# Reading a Charged Helix: A Nanobody Against a MerR-Family Regulator

## An arginine among acids

One arginine gives this site its character. It lies on a helix of the target, with acidic, nonpolar and aromatic residues nearby, so a binder must satisfy its positive charge without neglecting very different neighbours. The target is a MerR family transcriptional regulator from Chloroflexota, and the binder is a nanobody. Both the structures and the verdicts on binding given here were computed by structure prediction; nothing was measured.

Target sequence: MYLTMQEVAELTGISAYTIRFYEKSGILPRIERSESGIRRFSEADVACLRYIADFKKTGMALEDIAPLIAEISRYGCILNKYEQGEATEQSVIKRYQLLREQQQRLLEQRENLDRMLAEVGRKLERYERHFAAQSALAASGASAKESIER

Starting nanobody: QVQLVESGGGLVQPGGSLRLSCAASGSNFRFSDMGWYRQAPGKQRELVAHITDQGGTIYADSVKGRFTISRDNAKNTVYLQMNSLKPEDTAVYYCNESSYGGGYLFGSADGAGGSWGQGTQVTVSS

This is the structural model for those sequences.
Amino acid sequence: MYLTMQEVAELTGISAYTIRFYEKSGILPRIERSESGIRRFSEADVACLRYIADFKKTGMALEDIAPLIAEISRYGCILNKYEQGEATEQSVIKRYQLLREQQQRLLEQRENLDRMLAEVGRKLERYERHFAAQSALAASGASAKESIER
Amino acid sequence: QVQLVESGGGLVQPGGSLRLSCAASGSNFRFSDMGWYRQAPGKQRELVAHITDQGGTIYADSVKGRFTISRDNAKNTVYLQMNSLKPEDTAVYYCNESSYGGGYLFGSADGAGGSWGQGTQVTVSS
Repeated sequence: MYLTMQEVAELTGISAYTIRFYEKSGILPRIERSESGIRRFSEADVACLRYIADFKKTGMALEDIAPLIAEISRYGCILNKYEQGEATEQSVIKRYQLLREQQQRLLEQRENLDRMLAEVGRKLERYERHFAAQSALAASGASAKESIER
Repeated sequence: QVQLVESGGGLVQPGGSLRLSCAASGSNFRFSDMGWYRQAPGKQRELVAHITDQGGTIYADSVKGRFTISRDNAKNTVYLQMNSLKPEDTAVYYCNESSYGGGYLFGSADGAGGSWGQGTQVTVSS
């Protein structure tokens, strides 16, 4: 099944401008074109786009995302190349190290997000206590003057 | 193991409406893509509508403007609102749950991706 640029943009939420940029930069594998030159996106192309977008949301630079995208492409998995005699053991080790570094980076970001969520949650609890106190004051008929300066 | 249960099928006159529901259990629904497929007698199963975990949608050309897919993550349910129904819409409708991580967003190649419901019959006849 093939999708048009418009269908891909609607499905992924990625603008056509950004999709063209990813293709031009080389991070997105070459997209097939019809005889009239219109792009024909495969399901695998859309999956790559969604991976790029998700990794970008973590603040990762495109140059760091590229080896991850290469691994999910039909031709980019280094272990497949090794089994076919097209890659060395050293290149397999290098790719593994890069993937481990990306894993560690993502784990550190998750910890940071957890910390930020805890802080926001603490702030919200304080507001909820304030709103509960205001409801209790309204129910008791306490004067507005008592609430002004403290 | 994901379990998918479709409901809302039935017999309806041309021009009528139906709303299909698919309740999912045993899955991380909020990160899953959901879809509706249909299979008419003697035909291949085909995509009707697909919705991503982020709410992006795509429709088969034959249903654009008439059908709407939606999801409710709080209820782990996906819906298909079918309006202006035609006899050509007569089929068994299947719910699908999948992810983009396998490189197959749709079951269009052979229907092998993800988990499938048992199906619900929709019949459009006068």

The arginine is target Arg50. Along the same stretch lie target Glu43, Val46, Ala47, Tyr51, Asp54 and Lys57, while Met1, Leu3, Glu7, Glu10 and Leu11 complete the site. In the starting model, binder Asp33 in CDR1 and Asp53 in CDR2 both formed salt bridges with Arg50. Binder Tyr100 in CDR3 packed on Arg50 and Tyr51 and hydrogen-bonded to Asp54. Ile58 in CDR2 and Phe106 in CDR3 covered nonpolar ground around Leu3 and Leu11, and framework Lys64 paired with Glu7.

Each round below altered the working design, meaning the best one so far. Mutations were kept only if the prediction improved.

## CDR2 and the Tyr51 contact

Round 1 combined Asp53Tyr/Thr57Ala/Ile58Leu/Gly101Met, and the modelled interaction got stronger. In CDR2, Asp53 had bridged to Arg50; Tyr53 instead hydrogen-bonded to target Asp54, while Asp33 still held the arginine. Leu58 kept Leu3 and Glu7 but lost Leu11, and residue 57 touched the target only lightly before and after. In CDR3, Met101 kept the backbone hydrogen bond to Tyr51 and added side-chain packing on it. A neutral tyrosine probably suits acidic Asp54 better than an aspartate does, though the four changes cannot be ranked. All four were carried forward.

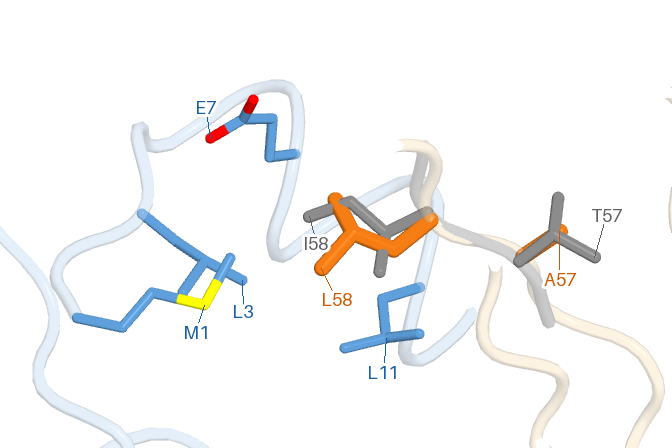
Ile58Leu and Thr57Ala near target Met1, Leu3, Glu7 and Leu11, with the old side chains gray, the new ones orange and the target's residues blue. Only one of the repeated predictions is pictured each time, with dashes for its possible hydrogen bonds; some don't hold up in repeat predictions, and the text doesn't count them.

Round 2 tried Tyr53Glu/Tyr100Trp/Met101Gly/Leu105Gly. The modelled interface deteriorated sharply, and the prediction no longer settled on a dependable placement for the binder. At stake were the Asp54 hydrogen bonds of Tyr53 and Tyr100, Met101's packing on Tyr51, and the cover Leu105 gave to Leu11, Glu43, Val46 and Arg50. Glu53 would put a negative charge near negative Asp54, a likely handicap, but the mutations were not separated. The working design stood.

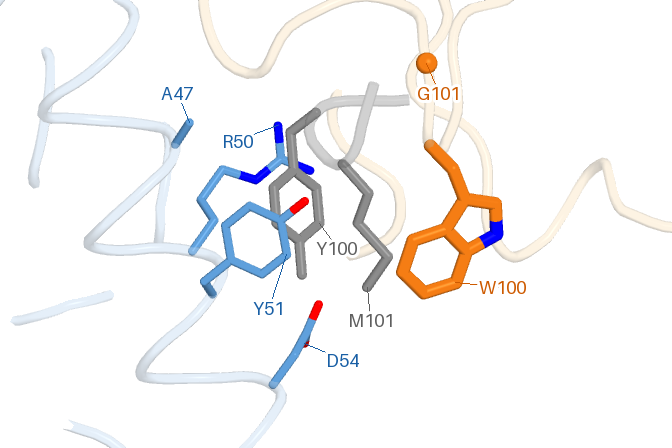
Tyr100Trp and Met101Gly, laid onto the earlier design's pose, with target Ala47, Arg50, Tyr51 and Asp54.

Round 3 was a single mutation in CDR2, Gly56Lys. It made the modelled interaction far weaker, again without a trustworthy pose. Gly56 had made only slight contact with target Glu10 and Leu11. Lysine's charge might have been expected to suit Glu10, so the side chain's size is the likelier problem, although no reliable contacts exist to confirm it. Glycine stayed.

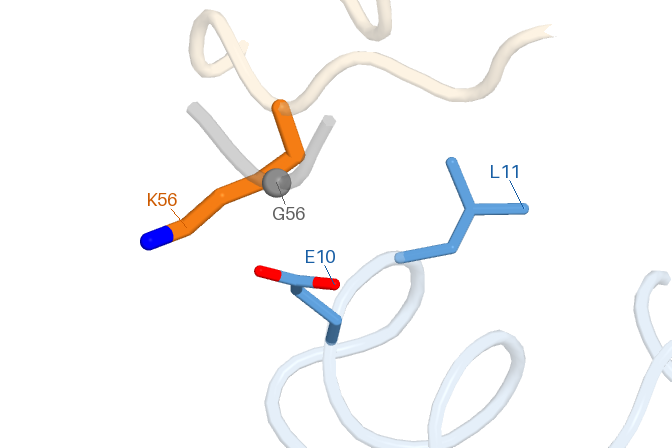
Gly56Lys beside target Glu10 and Leu11.

## The acid in CDR1 and the aromatics of CDR3

Round 4 brought together Asp33Gln/Gln54Val/Gly56Ala/Phe106Tyr, and the modelled interface became much worse, with the binder's position left uncertain. Asp33 had been the salt-bridge partner of Arg50; glutamine is neutral and cannot replace that charge, which may have contributed. Gln54 and Gly56 had made only light contacts, while Phe106 had packed on Met1 and Glu43. The combination does not show which change mattered most, and none was kept.

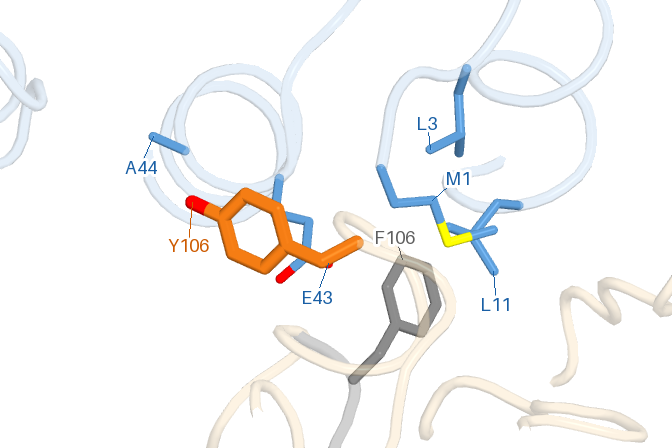
Phe106Tyr, laid onto the earlier design's pose, with target Met1, Leu3, Leu11, Glu43 and Ala44.

Round 5 tested Asp33Gln/Tyr53Lys/Leu58His/Tyr100Gln. Here too the modelled interaction weakened greatly and no firm pose emerged. The mutations removed the acid facing Arg50, the tyrosine bonded to Asp54, the leucine on Leu3 and Glu7, and the CDR3 aromatic resting on Ala47, Arg50 and Tyr51. Losing charge and nonpolar surface together plausibly explains the drop, but not each mutation's share. The working design was unchanged.

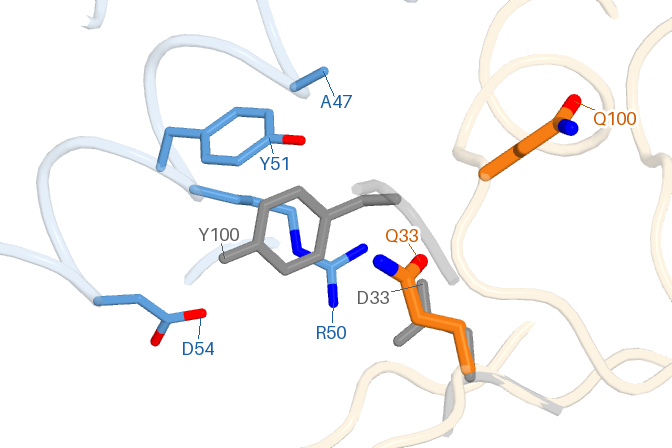
Tyr100Gln and Asp33Gln, laid onto the earlier design's pose, with target Ala47, Arg50, Tyr51 and Asp54.

## The far end of CDR3, by Glu43 and Met1

Round 6 changed one residue late in CDR3, Asp110Asn, and the modelled interface improved. Neither the aspartate nor the asparagine made a steady contact with the target. The swap removes a negative charge, but the contacts do not explain the gain. Asn110 joined the working design.

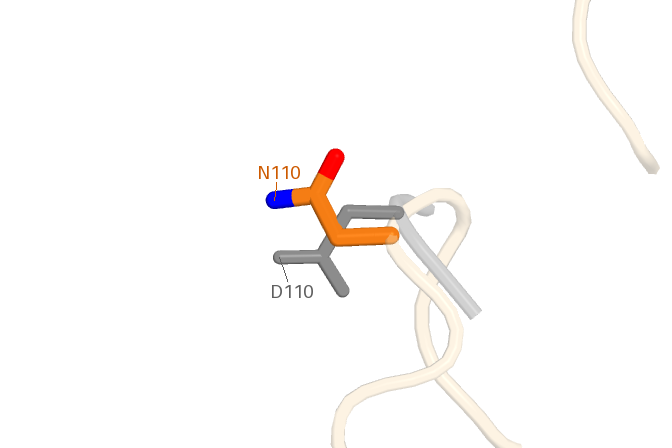
Asp110Asn, with no target residue close enough to be drawn.

Round 7 paired Leu105Thr/Gly107Ser, and the modelled interaction strengthened. Leu105 had packed on Glu43, Val46 and Arg50; Thr105 gave that up for a hydrogen bond to Glu43. Gly107 had no steady contact, whereas Ser107 packed on Met1 and also hydrogen-bonded to Glu43. Elsewhere, Tyr53 gained a hydrogen bond to Lys57, Tyr104 one to Arg50, and Phe106 one from its backbone to Glu43. Small hydroxyl side chains probably suit the charged glutamate better than leucine or bare glycine. Both mutations were retained, their separate effects unknown.

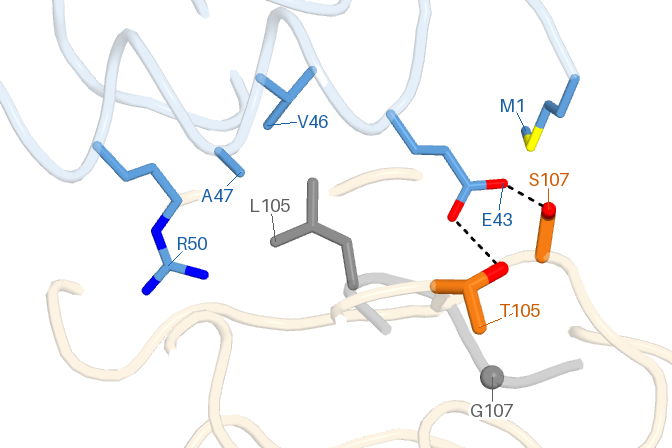
Leu105Thr and Gly107Ser near target Met1, Glu43, Val46, Ala47 and Arg50.

## Tyr53 between Asp54 and Lys57

Round 8 put Asp33Ser/Tyr53Asp into the working design. The modelled interface deteriorated severely, and its geometry could not be trusted. Ser33 lacks the charge to bridge Arg50, and Asp53 replaces a tyrosine that had packed on Asp54 and hydrogen-bonded to both Asp54 and Lys57. Bringing an acid back toward Asp54 may have hurt, but the loss of Asp33 clouds the reading. Neither mutation was adopted.

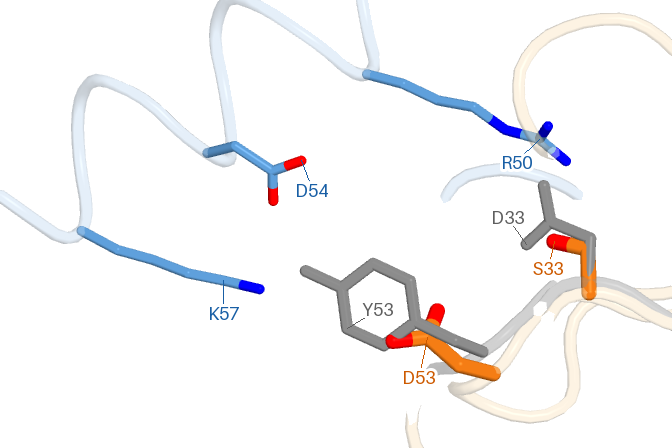
Tyr53Asp and Asp33Ser near target Arg50, Asp54 and Lys57.

Round 9 examined Tyr53Phe/Phe106Asn, which left the modelled interaction far weaker and the pose unresolved. Phenylalanine keeps the ring at position 53 but not the hydroxyl needed for the side-chain hydrogen bonds to Asp54 and Lys57. Asparagine is smaller and more polar than the Phe106 that had covered Met1, Leu3, Leu11 and Glu43. Either loss could be responsible, and both mutations were dropped.

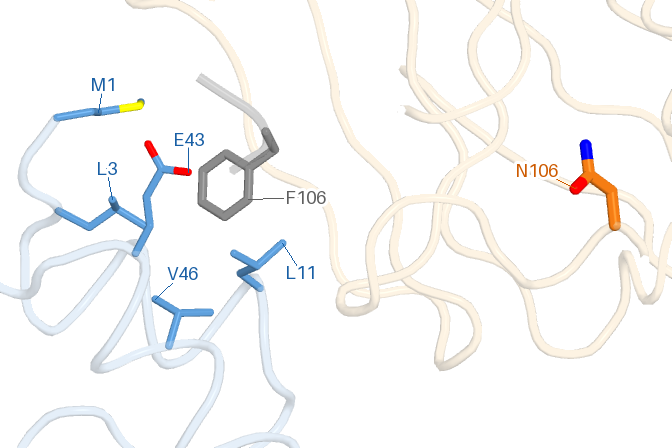
Phe106Asn, laid onto the earlier design's pose, with target Met1, Leu3, Leu11, Glu43 and Val46.

Round 10 joined Gly56Val in CDR2 to Ser107Gly in CDR3, and the modelled interface became much worse. This time the contacts could be read. Val56 did pack on Leu11, but Gly107 merely grazed Met1 and Glu43, without serine's hydrogen bond. Tyr53 lost its packing on Asp54 and its bond to Lys57, and Tyr104 lost Arg50. One added nonpolar contact apparently did not repay those polar losses. The working design held.

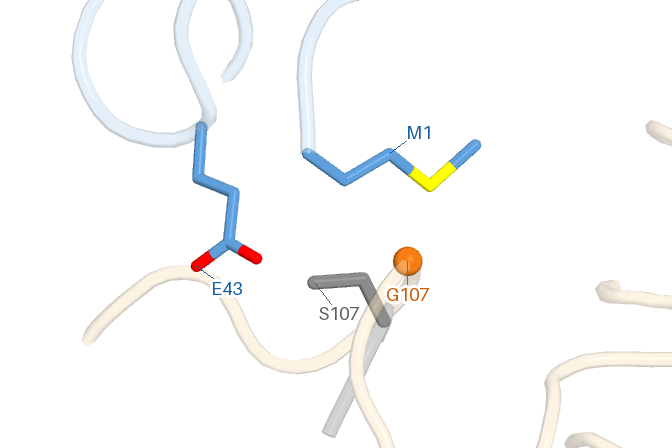
Ser107Gly beside target Met1 and Glu43.

## CDR3 across Arg50 and Glu43

Round 11 introduced Tyr104Pro/Ser107Asp, and the modelled interaction got weaker. Pro104 packed on Glu43 but lost tyrosine's hydrogen bond to Arg50. Asp107 was well connected: its side chain bonded to the backbone of Met1, its own backbone bonded to Glu43, and it packed on both residues. Yet it also set one negative charge close to another at Glu43, a probable cost. Tyr53 no longer packed on Asp54. Neither mutation was kept.

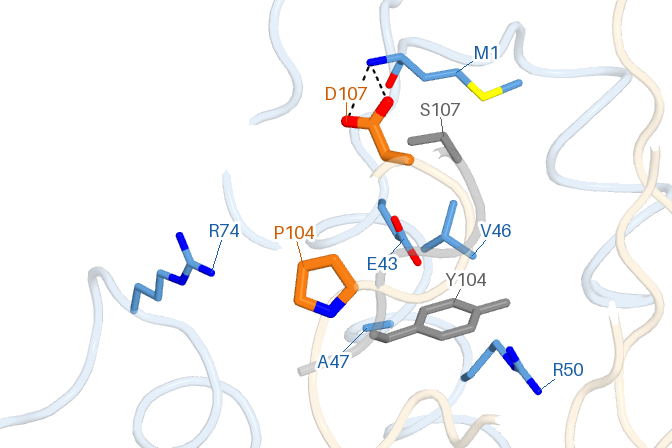
Ser107Asp and Tyr104Pro near target Met1, Glu43, Val46, Ala47, Arg50 and Arg74.

Round 12 isolated Tyr100Leu, and the modelled interface deteriorated, though less drastically than in round 10. Leu100 still packed on Ala47, Arg50 and Tyr51 and gained a backbone hydrogen bond to Tyr51. It lost the bond to Asp54, which a leucine side chain cannot make, and that is the likeliest reason for the decline. Tyr104 gained packing on Val46 and Arg50, while Tyr53 lost its packing on Asp54 and its bond to Lys57. Tyr100 remained.

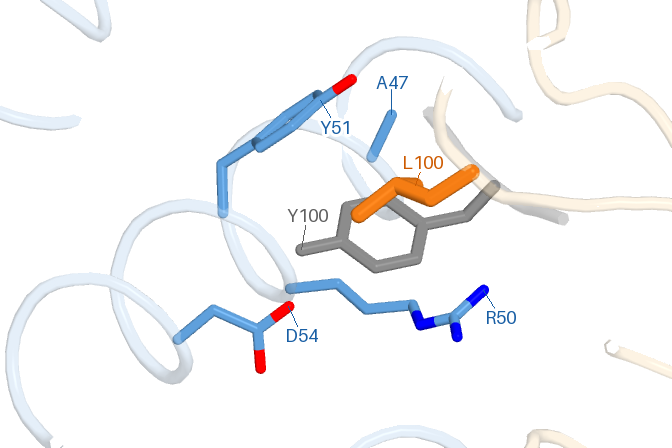
Tyr100Leu near target Ala47, Arg50, Tyr51 and Asp54.

Round 13 tested Leu58Lys/Tyr100Met/Met101Arg/Ser107Tyr. The modelled interaction became far weaker, with no dependable arrangement of the two chains. The set replaced the leucine on Leu3 and Glu7, the tyrosine bonded to Asp54, the methionine on Tyr51 and the serine bonded to Glu43. Adding positive charges at 58 and 101 in place of nonpolar side chains may have been unfavourable, but the causes cannot be separated. The working design carried on.

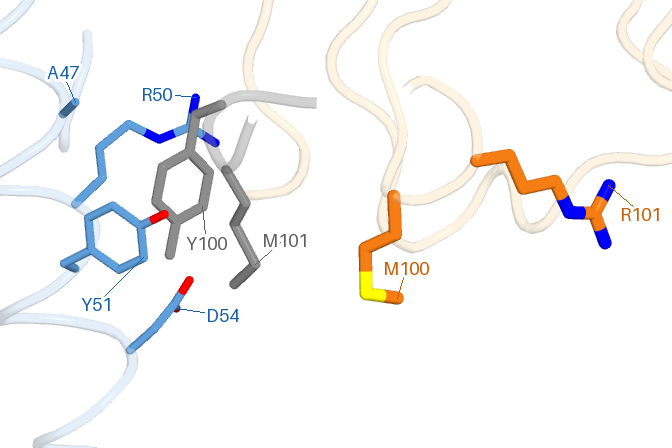
Tyr100Met and Met101Arg, laid onto the earlier design's pose, with target Ala47, Arg50, Tyr51 and Asp54.

Round 14 assembled Thr52Trp/Met101Trp/Thr105His/Phe106Tyr, and the modelled interface worsened greatly, losing any clear pose. Thr52 had packed on Leu11 and Arg50, Met101 on Tyr51, and Thr105 had bonded to Glu43; Phe106 had covered Met1, Leu3 and Leu11. Two tryptophans add considerable bulk, perhaps more than the interface could absorb. No single mutation can be blamed, and all four were set aside.

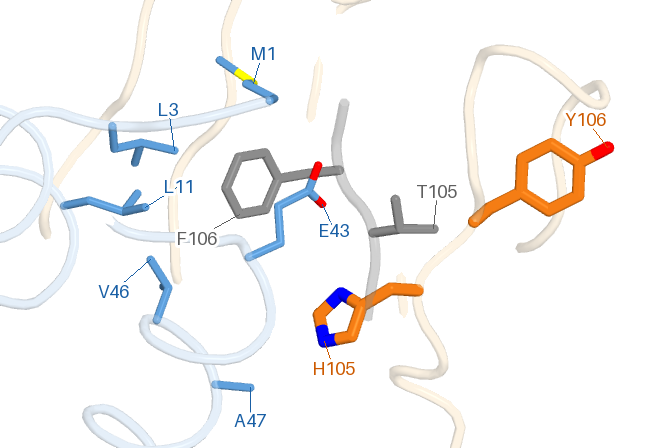
Phe106Tyr and Thr105His, laid onto the earlier design's pose, with target Met1, Leu3, Leu11, Glu43, Val46 and Ala47.

Round 15 isolated Ser107Pro, and the modelled interaction weakened. Proline kept only a faint contact with Met1 and, having no hydroxyl, could not replace serine's side-chain hydrogen bond to Glu43. That probably accounts for part of the loss. Tyr53 also gave up its packing on Asp54 and its bond to Lys57, and Tyr104 its bond to Arg50. Serine was kept.

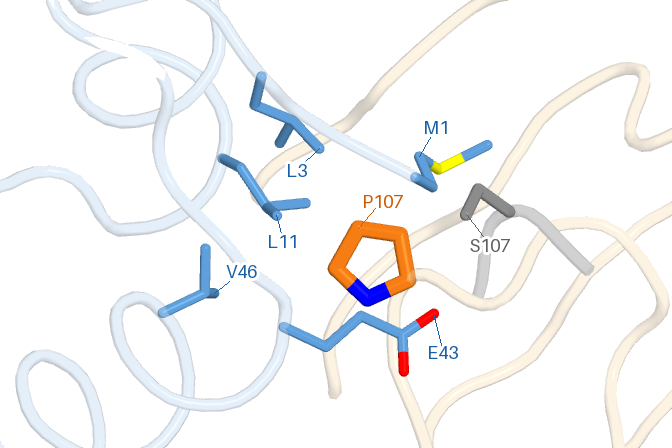
Ser107Pro, with the old binder laid onto the new pose, near target Met1, Leu3, Leu11, Glu43 and Val46.

Round 16 combined Asp33Glu/Tyr104Trp, and the modelled interface deteriorated badly. Glu33 preserved the salt bridge with Arg50, so that contact does not explain the result. Trp104 packed on Leu11 and Val46 but lost tyrosine's bond to Arg50, a plausible weakness. Tyr100 gained packing on Asp54, while Tyr53 lost its packing there and its bond to Lys57, and Phe106 lost Leu11. The working design kept Asp33 and Tyr104.

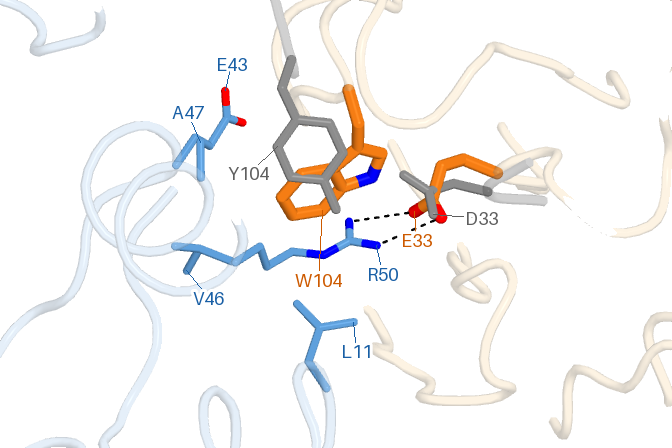
Tyr104Trp and Asp33Glu near target Leu11, Glu43, Val46, Ala47 and Arg50.

Round 17 made one change, Thr105Asp, and the modelled interaction got weaker. Thr105 had bonded to Glu43 through its side chain; Asp105 did so only through its backbone. An acid beside acidic Glu43 is a likely drawback. Tyr53 also lost its packing on Asp54. Threonine stayed.

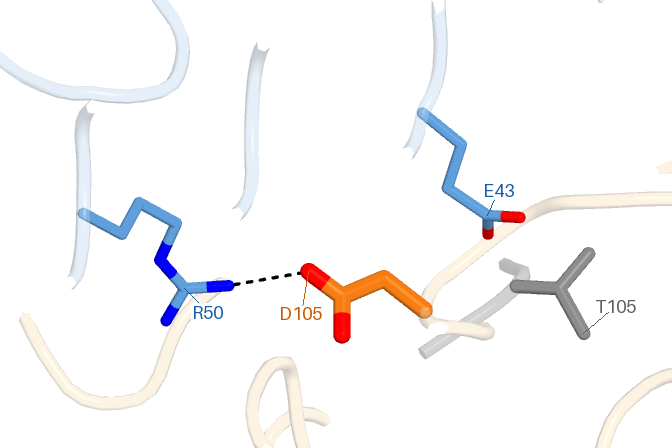
Thr105Asp beside target Glu43 and Arg50.

## The assembled interface

The overall best was the design set in round 7, carrying Asp53Tyr, Thr57Ala, Ile58Leu, Gly101Met, Leu105Thr, Gly107Ser and Asp110Asn. Its predicted binding was far better than the starting nanobody's, and its modelled pose was confident.

Final sequence: QVQLVESGGGLVQPGGSLRLSCAASGSNFRFSDMGWYRQAPGKQRELVAHITYQGGALYADSVKGRFTISRDNAKNTVYLQMNSLKPEDTAVYYCNESSYMGGYTFSSANGAGGSWGQGTQVTVSS

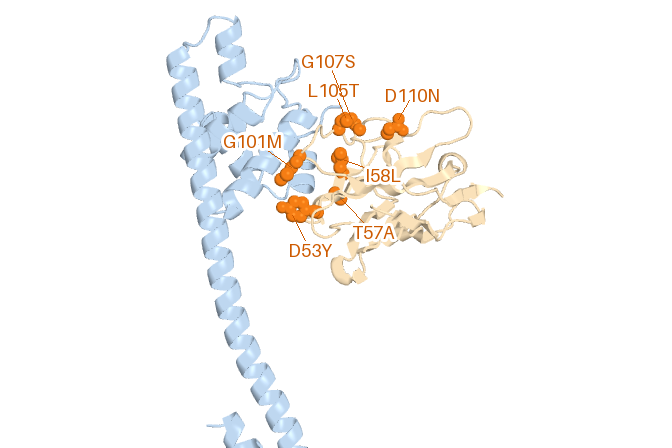
The whole final complex, with the target pale blue, the binder pale orange and the side chains that differ from the start shown as orange spheres.

## What this target wants from a binder

For Arg50, the predictions favor an acid at binder position 33, with Asp33 the safest choice. Neutral replacements appeared only in failing combinations, and Glu33 kept the bridge in a design that still fell. Tyr104 adds a hydrogen bond to the same arginine.

Around Asp54, they favor tyrosines at 53 and 100, which offer both a ring and a hydroxyl. Leucine at 100 was worse on its own; the evidence at 53 comes only from combinations. Met101 supplies nonpolar cover for Tyr51.

Near Glu43, small hydroxyl side chains are favored: Thr105 and Ser107. Aspartate at 105 and proline at 107 each did worse alone. Phe106 should stay large and nonpolar over Met1, Leu3 and Leu11, and Leu58 should cover Leu3, though neither position was tested alone. Lys64, never varied, pairs with Glu7.

What to avoid is added acid near Glu43 or Asp54, and bulk at Gly56, where lysine failed alone. Asn110 is also favored, for reasons the contacts leave open.